# Side-chain swaps in a nanobody against an XRE-family regulator

The target was the helix-turn-helix domain of an XRE-family DNA-binding transcriptional regulator from Staphylococcaceae.

Target sequence: MESFSNSKLKSNLSIILYHFRIEYNLTRKAMASILSISLNALTSIENGKSTPTLETLYKYALNFDTTISKIIERAENYE

Starting nanobody: DVQLQASGGGSVQAGGSLRLSCVASQNIDSFTLLGWYRQVPGSQRERVALIIGGNIMYAGSVEGRFTISRDNAKNSIYLQMNNLKPEDSAVYYCRAVGDDPYWGQGTQVTVSS

Predicted complex (target, then binder):
Amino acid sequence: MESFSNSKLKSNLSIILYHFRIEYNLTRKAMASILSISLNALTSIENGKSTPTLETLYKYALNFDTTISKIIERAENYE
Amino acid sequence: DVQLQASGGGSVQAGGSLRLSCVASQNIDSFTLLGWYRQVPGSQRERVALIIGGNIMYAGSVEGRFTISRDNAKNSIYLQMNNLKPEDSAVYYCRAVGDDPYWGQGTQVTVSS
């Protein structure tokens, strides 16, 4: 797994979290409200411009049927 | 501001049933998340049963025992709780999220063994 990088992980997280929101038929505004984060923060995460904090990932786990470990596993194994 | 009034809590023996109700002060059609969370002292609120974007999701610990439903005409959501266990004891809060998030005041559920 020599070619997996931090920038690839960041990109994969953005893709995984984008599809997670779409699977629930949610707008970015609605998802940001559910997670109690700003719309700008969510947009930056889903566009791959910022890495979600552990606190942000925990908010996904608190509100949805997922865990921080499942999100990270999916991001590490994407493509 | 949206107000959410939860009711239906109480004390019940293990194996029993309770039905929680939550009435919103406005039409609930526009909320993208409606449902129930619960909290025991010293822990964060955890999801129990949610309706999100038309999909229903249950915590694994309650699946098959609890049923969430809604009645848009009465601006209400419900949680039917069957086969209750002592670990279900908590304060139950209803939640609605549209443009802004809202919480109800909570209703205590106590299940004795």

The site comprised the target's helical residues Glu23, Tyr24, Lys29, Ala30, Ser33, Ile34, Tyr58, Ala61, Leu62 and Asn63, and loop residues Asn25, Leu26, Ser36, Phe64 and Asp65. Numbering is sequential along each chain, not by an antibody scheme.

All structures and binding effects here were computed, not measured in a laboratory. Each variant was built on and compared with the reference, the best design up to that point.

## Serine in place of Arg95

The binder's Arg95, in CDR3, hydrogen-bonded to the target's Asn63 and Ile34 backbone. With serine, computed binding was weaker. No reliable pose emerged; serine was probably too short to span those partners.

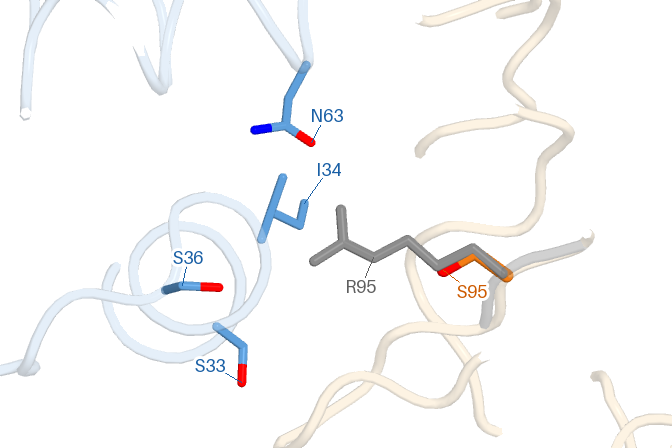
Serine in place of Arg95, overlaid on the earlier pose near Ile34 and Asn63, with the old side chain gray, the new orange and target residues blue. Only one of the repeated predictions is pictured each time, with dashes for its possible hydrogen bonds; a bond that most other predictions lack is treated as absent in the text.

## Histidine in place of Arg95

Histidine next replaced the same arginine, the link to the target's Ile34 and Asn63. This swap was predicted to weaken binding. The pose was uncertain. Histidine can donate hydrogen bonds, but presumably lacked the reach.

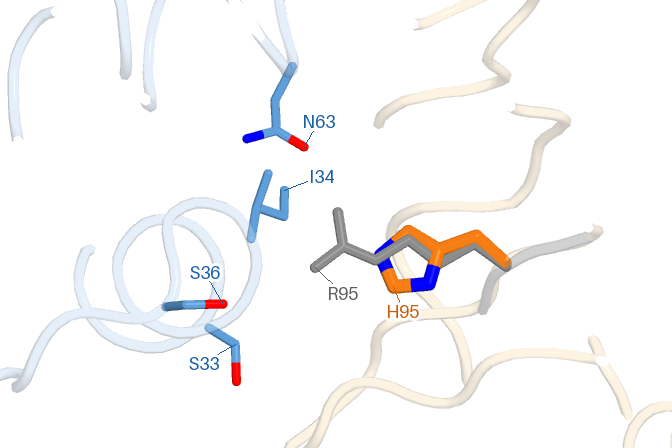
Histidine in place of Arg95, overlaid on the earlier pose near Ile34 and Asn63.

## Tyrosine in place of Thr32, leucine in place of Val97

The binder's Thr32, in CDR1, rested on the target's Ala30, and its Val97, in CDR3, on Ser33 and Ile34. The modelled variant fell behind the reference. It had no dependable pose; either larger side chain may have crowded the helix.

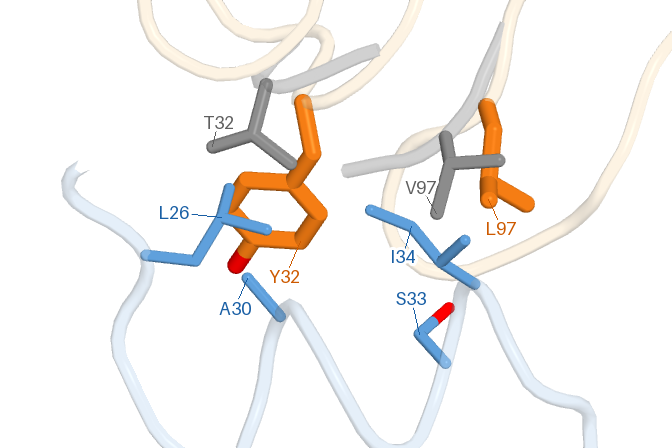
Tyrosine at 32 and leucine at 97, with the target's Ala30, Ser33 and Ile34.

## Isoleucine in place of Met57, serine in place of Pro101

The binder's Met57, in CDR2, lay against the target's Tyr24, Phe64 and Asp65, while its Pro101, in CDR3, grazed Ser33. Predicted affinity increased, and both swaps entered the reference. Isoleucine kept the aromatic contacts but not Asp65, and serine still only brushed Ser33. The contacts did not explain the gain.

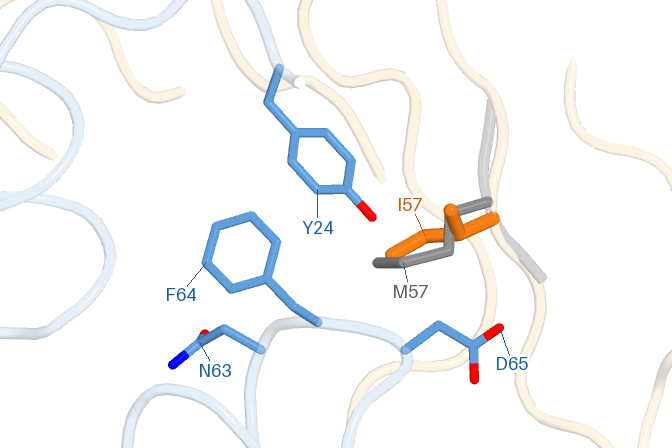
Isoleucine in place of Met57, with the target's Tyr24, Phe64 and Asp65.

## Histidine in place of Arg95, threonine in place of Asp100

The binder's Arg95 now bonded to the target's Asn63 and the backbone of both Ser33 and Ile34; its Asp100, in CDR3, hardly touched Ser33. In the model, the pair strongly disfavored complex formation. No trustworthy pose remained, as with histidine alone, so threonine's share was unclear.

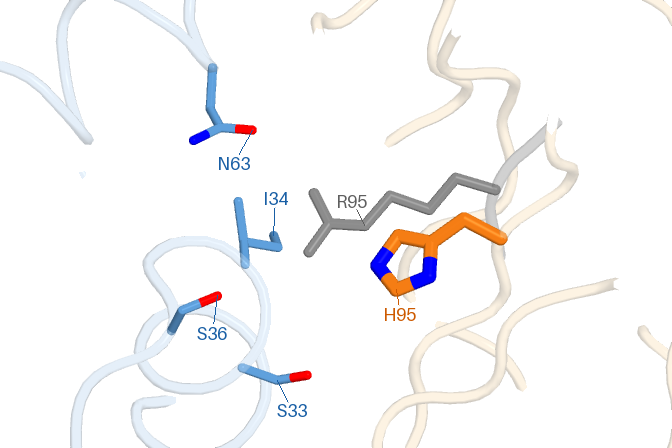
Histidine in place of Arg95, with the target's Ser33, Ile34 and Asn63.

## Histidine in place of Asn55, asparagine in place of Asp100

The binder's Asn55, in CDR2, skimmed the target's Glu23 and Tyr24, as its Asp100 did Ser33. Computed binding was essentially unaltered, and the reference stood. Histidine packed on Tyr24 and Asn100 stayed peripheral, while the binder's framework Arg47 stopped packing against Asp65, perhaps offsetting any gain.

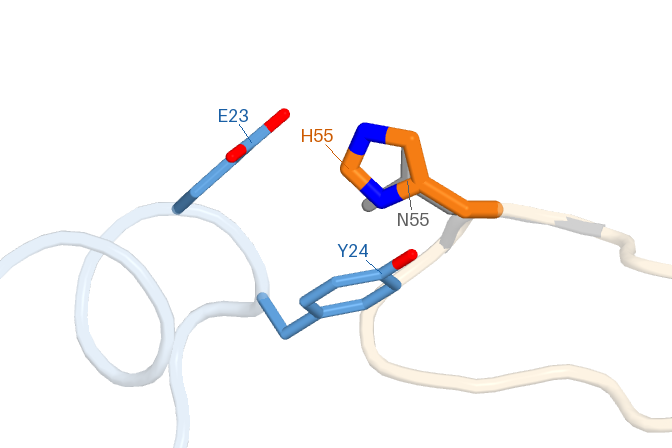
Histidine in place of Asn55, with the target's Glu23 and Tyr24.

## Leucine in place of Ile28 and Ile52

The binder's Ile28, in CDR1, had no steady target contact, whereas its Ile52, in CDR2, sat against the target's Tyr24, Leu26 and Phe64. The swaps were predicted to weaken binding. Leu28 stayed clear and Leu52 kept the same partners, but the binder's Ile57 lost Phe64 and its Arg47 lost a bond to the Ala61 backbone. Different branching at 52 may have unsettled the packing, though an effect from 28 remained possible.

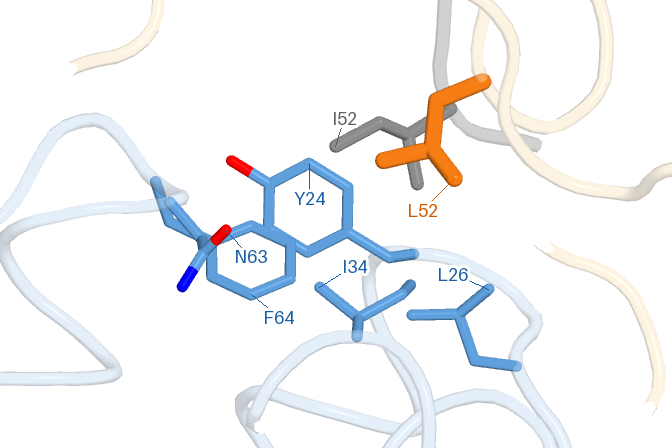
Leucine in place of Ile52, with the target's Tyr24, Leu26 and Phe64.

## Histidine in place of Asn55

Here only the binder's Asn55, at the fringe of the target's Glu23 and Tyr24, was swapped. The modelled variant was about level with the reference and was not kept. Histidine packed on Tyr24 and bonded to the Glu23 backbone, but such edge contacts may merely have repaid the cost of displacing water.

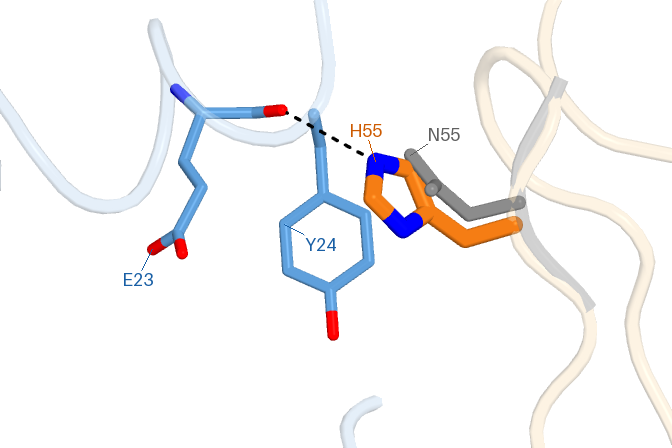
Histidine alone in place of Asn55, with the target's Glu23 and Tyr24.

## Valine in place of Arg95

Valine replaced the arginine that tied the binder to the target's Ser33, Ile34 and Asn63. Predicted affinity decreased. Valine, short and unable to donate side-chain hydrogen bonds, made no steady contact, and the pose shifted. The binder's Asp100 gained a salt bridge to Lys29, but its Arg47 stopped packing on Phe64 and Asp65.

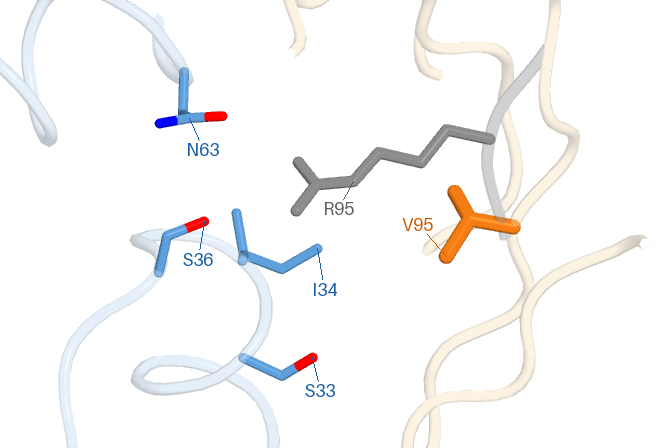
Valine in place of Arg95, with the target's Ser33, Ile34 and Asn63.

## Histidine in place of Val97, asparagine in place of Asp99

The binder's Val97 packed on the target's Ile34; its Asp99, also in CDR3, formed a salt bridge with Lys29 and a backbone hydrogen bond to Ser33. The pair seemed, in the model, to strongly disfavor the complex. No pose could be trusted. Lost charge pairing, a polar ring against Ile34, or both could have been responsible.

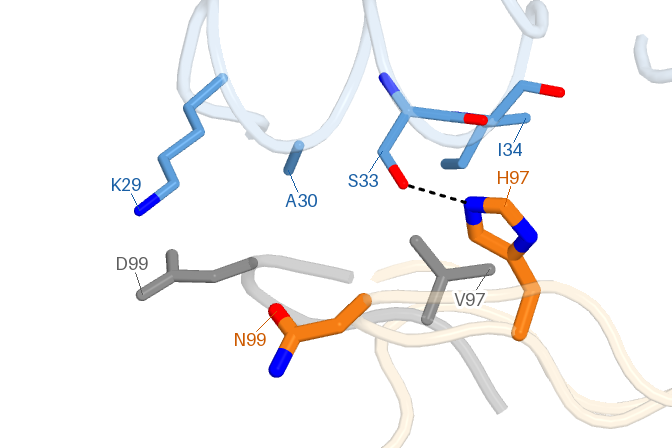
Histidine at 97 and asparagine at 99, with the target's Lys29, Ser33 and Ile34.

## Tyrosine in place of Asp99, histidine in place of Asp100

The binder's Asp99 held the target's Lys29 and Ser33, while its Asp100 only grazed Ser33. Computed binding was weaker. Tyrosine still packed on Lys29 but lost the salt bridge and backbone bond, and His100 remained marginal. Removing acidic groups near a lysine was the likely cost, which a new bond from the binder's Gln44 to the target's Tyr58 did not cover.

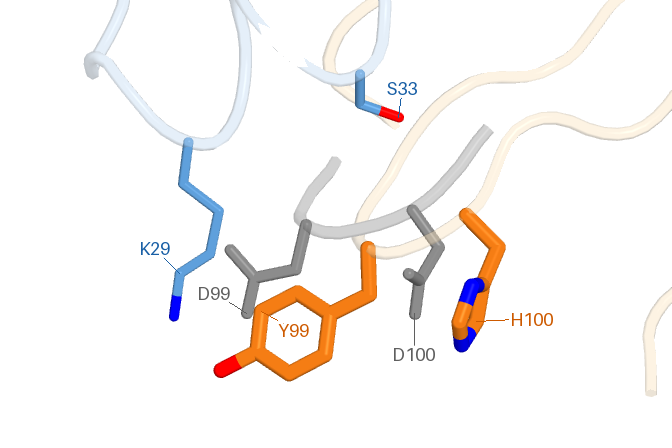
Tyrosine at 99 and histidine at 100, with the target's Lys29 and Ser33.

## Arginine in place of Asn55, glutamine in place of Gly98

The binder's Asn55 brushed the target's Glu23 and Tyr24, and its Gly98, in CDR3, brushed Ala30 and Ser33. The swaps were predicted to strengthen binding, and both joined the reference. Arginine packed on Glu23 and Tyr24 and bonded to the Glu23 backbone; glutamine scarcely touched Ala30. The binder's Arg47 lost its Asp65 salt bridge. Positive charge near Glu23 may have helped, but neither swap was tested alone.

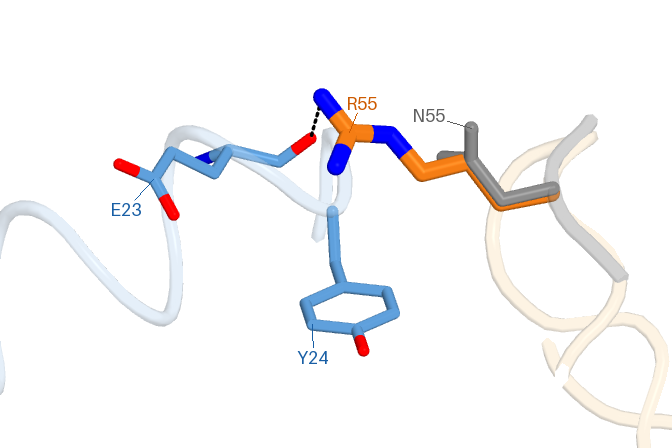
Arginine in place of Asn55, with the target's Glu23 and Tyr24.

## Valine in place of Arg95, with Arg55 and Gln98 present

In this reference, the binder's Arg95 still bridged the target's Ser33, Ile34 and Asn63. With valine, the modelled variant fell far behind. Valine again found no steady partner, and the binder's Asp99 lost its backbone bond to Ser33, suggesting that arginine also helped position CDR3.

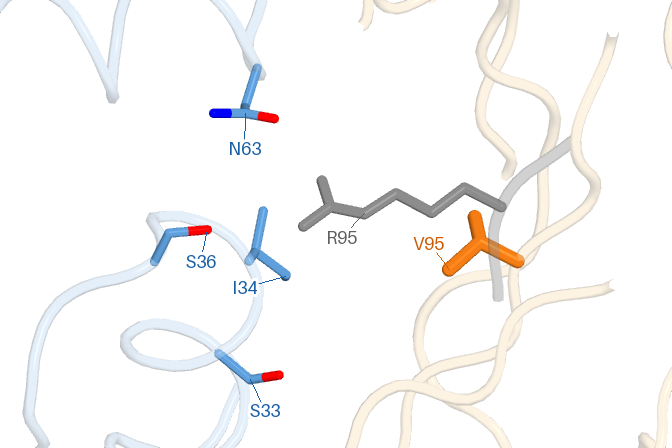
Valine in place of Arg95, with the target's Ser33, Ile34 and Asn63.

## Asparagine in place of Gly53

The binder's Gly53, in CDR2, lay just within reach of the target's Tyr24 and Asn25. Predicted affinity increased, and this variant became the reference. Asparagine hydrogen-bonded to the backbone of both, probably satisfying polar groups that glycine could not. The binder's Thr32 also gained packing on Leu26, and its Arg47 a backbone-to-backbone bond with Leu62.

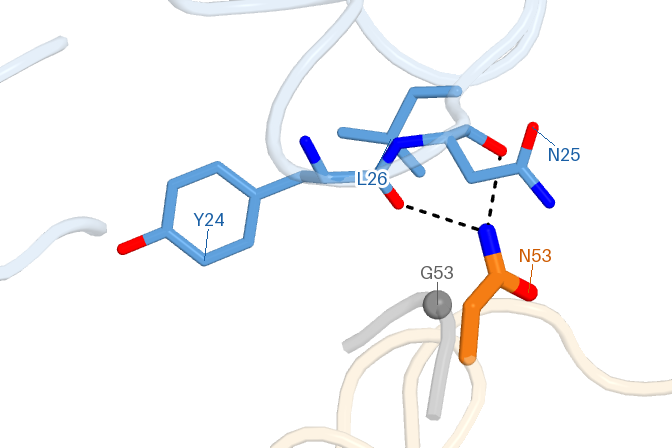
Asparagine in place of Gly53, with the target's Tyr24, Asn25 and Leu26.

## Methionine in place of Ile57

The binder's Ile57 now packed only on the target's Phe64. Restoring methionine disfavored the modelled complex. It touched Tyr24 and Asp65 as well, so wider contact was no advantage; the stiffer isoleucine perhaps lost less freedom on binding.

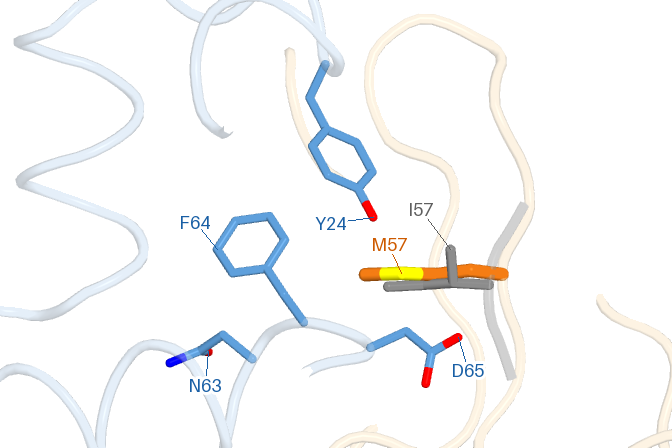
Methionine in place of Ile57, with the target's Tyr24, Phe64 and Asp65.

## Glycine in place of Arg95, asparagine in place of Asp100

The binder's Arg95 engaged the target's Ser33, Ile34 and Asn63, while its Asp100 skimmed Ser33. Computed binding was much weaker. Glycine made no steady contact, and the binder lost its recent Leu26 and Leu62 contacts. Asn100 stayed peripheral, as in an earlier neutral variant, so the missing arginine was the likelier cause.

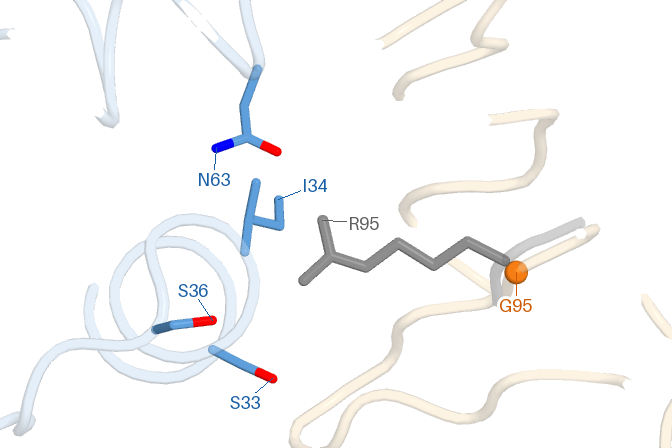
Glycine in place of Arg95, with the target's Ser33, Ile34 and Asn63.

## The best design and what the target wants

The best design carried Asn53, Arg55, Ile57, Gln98 and Ser101. It had a confidently modelled interface and was predicted to bind far better than the starting nanobody.

Final sequence: DVQLQASGGGSVQAGGSLRLSCVASQNIDSFTLLGWYRQVPGSQRERVALIINGRIIYAGSVEGRFTISRDNAKNSIYLQMNNLKPEDSAVYYCRAVQDDSYWGQGTQVTVSS

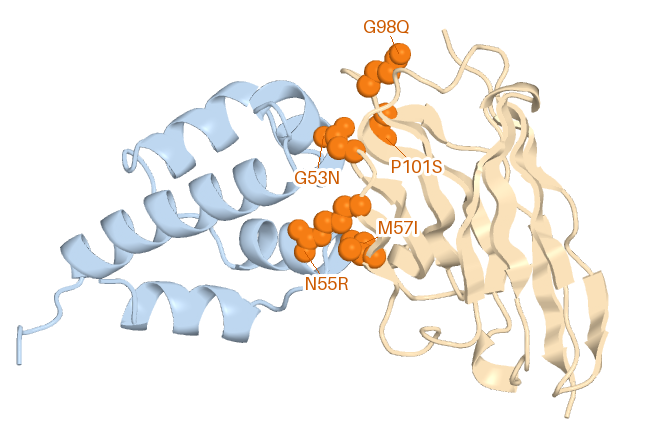
The final complex, with the target pale blue, the binder pale orange and side chains that differ from the start as orange spheres.

The predictions favored, above all, arginine at binder position 95, a long hydrogen-bond donor reaching the target's Asn63 and the backbone of Ser33 and Ile34. They also favored isoleucine at 57 against Phe64 and asparagine at 53 against the backbone of Tyr24 and Asn25. The binder's Leu33, Tyr37 and Arg47 contacted Ile34, Asn63 and the Leu62–Asp65 stretch, respectively, but were never varied.

Paired swaps gave softer support for an acid at 99 facing the target's Lys29, valine at 97 on Ile34, isoleucine at 52 among Tyr24, Leu26 and Phe64, and arginine at 55 beside Glu23. The predictions argued against shortening the side chain at 95 and, less firmly, against neutralizing 99 or adding bulk at 32 and 97. Extra contacts alone did not ensure better predicted binding.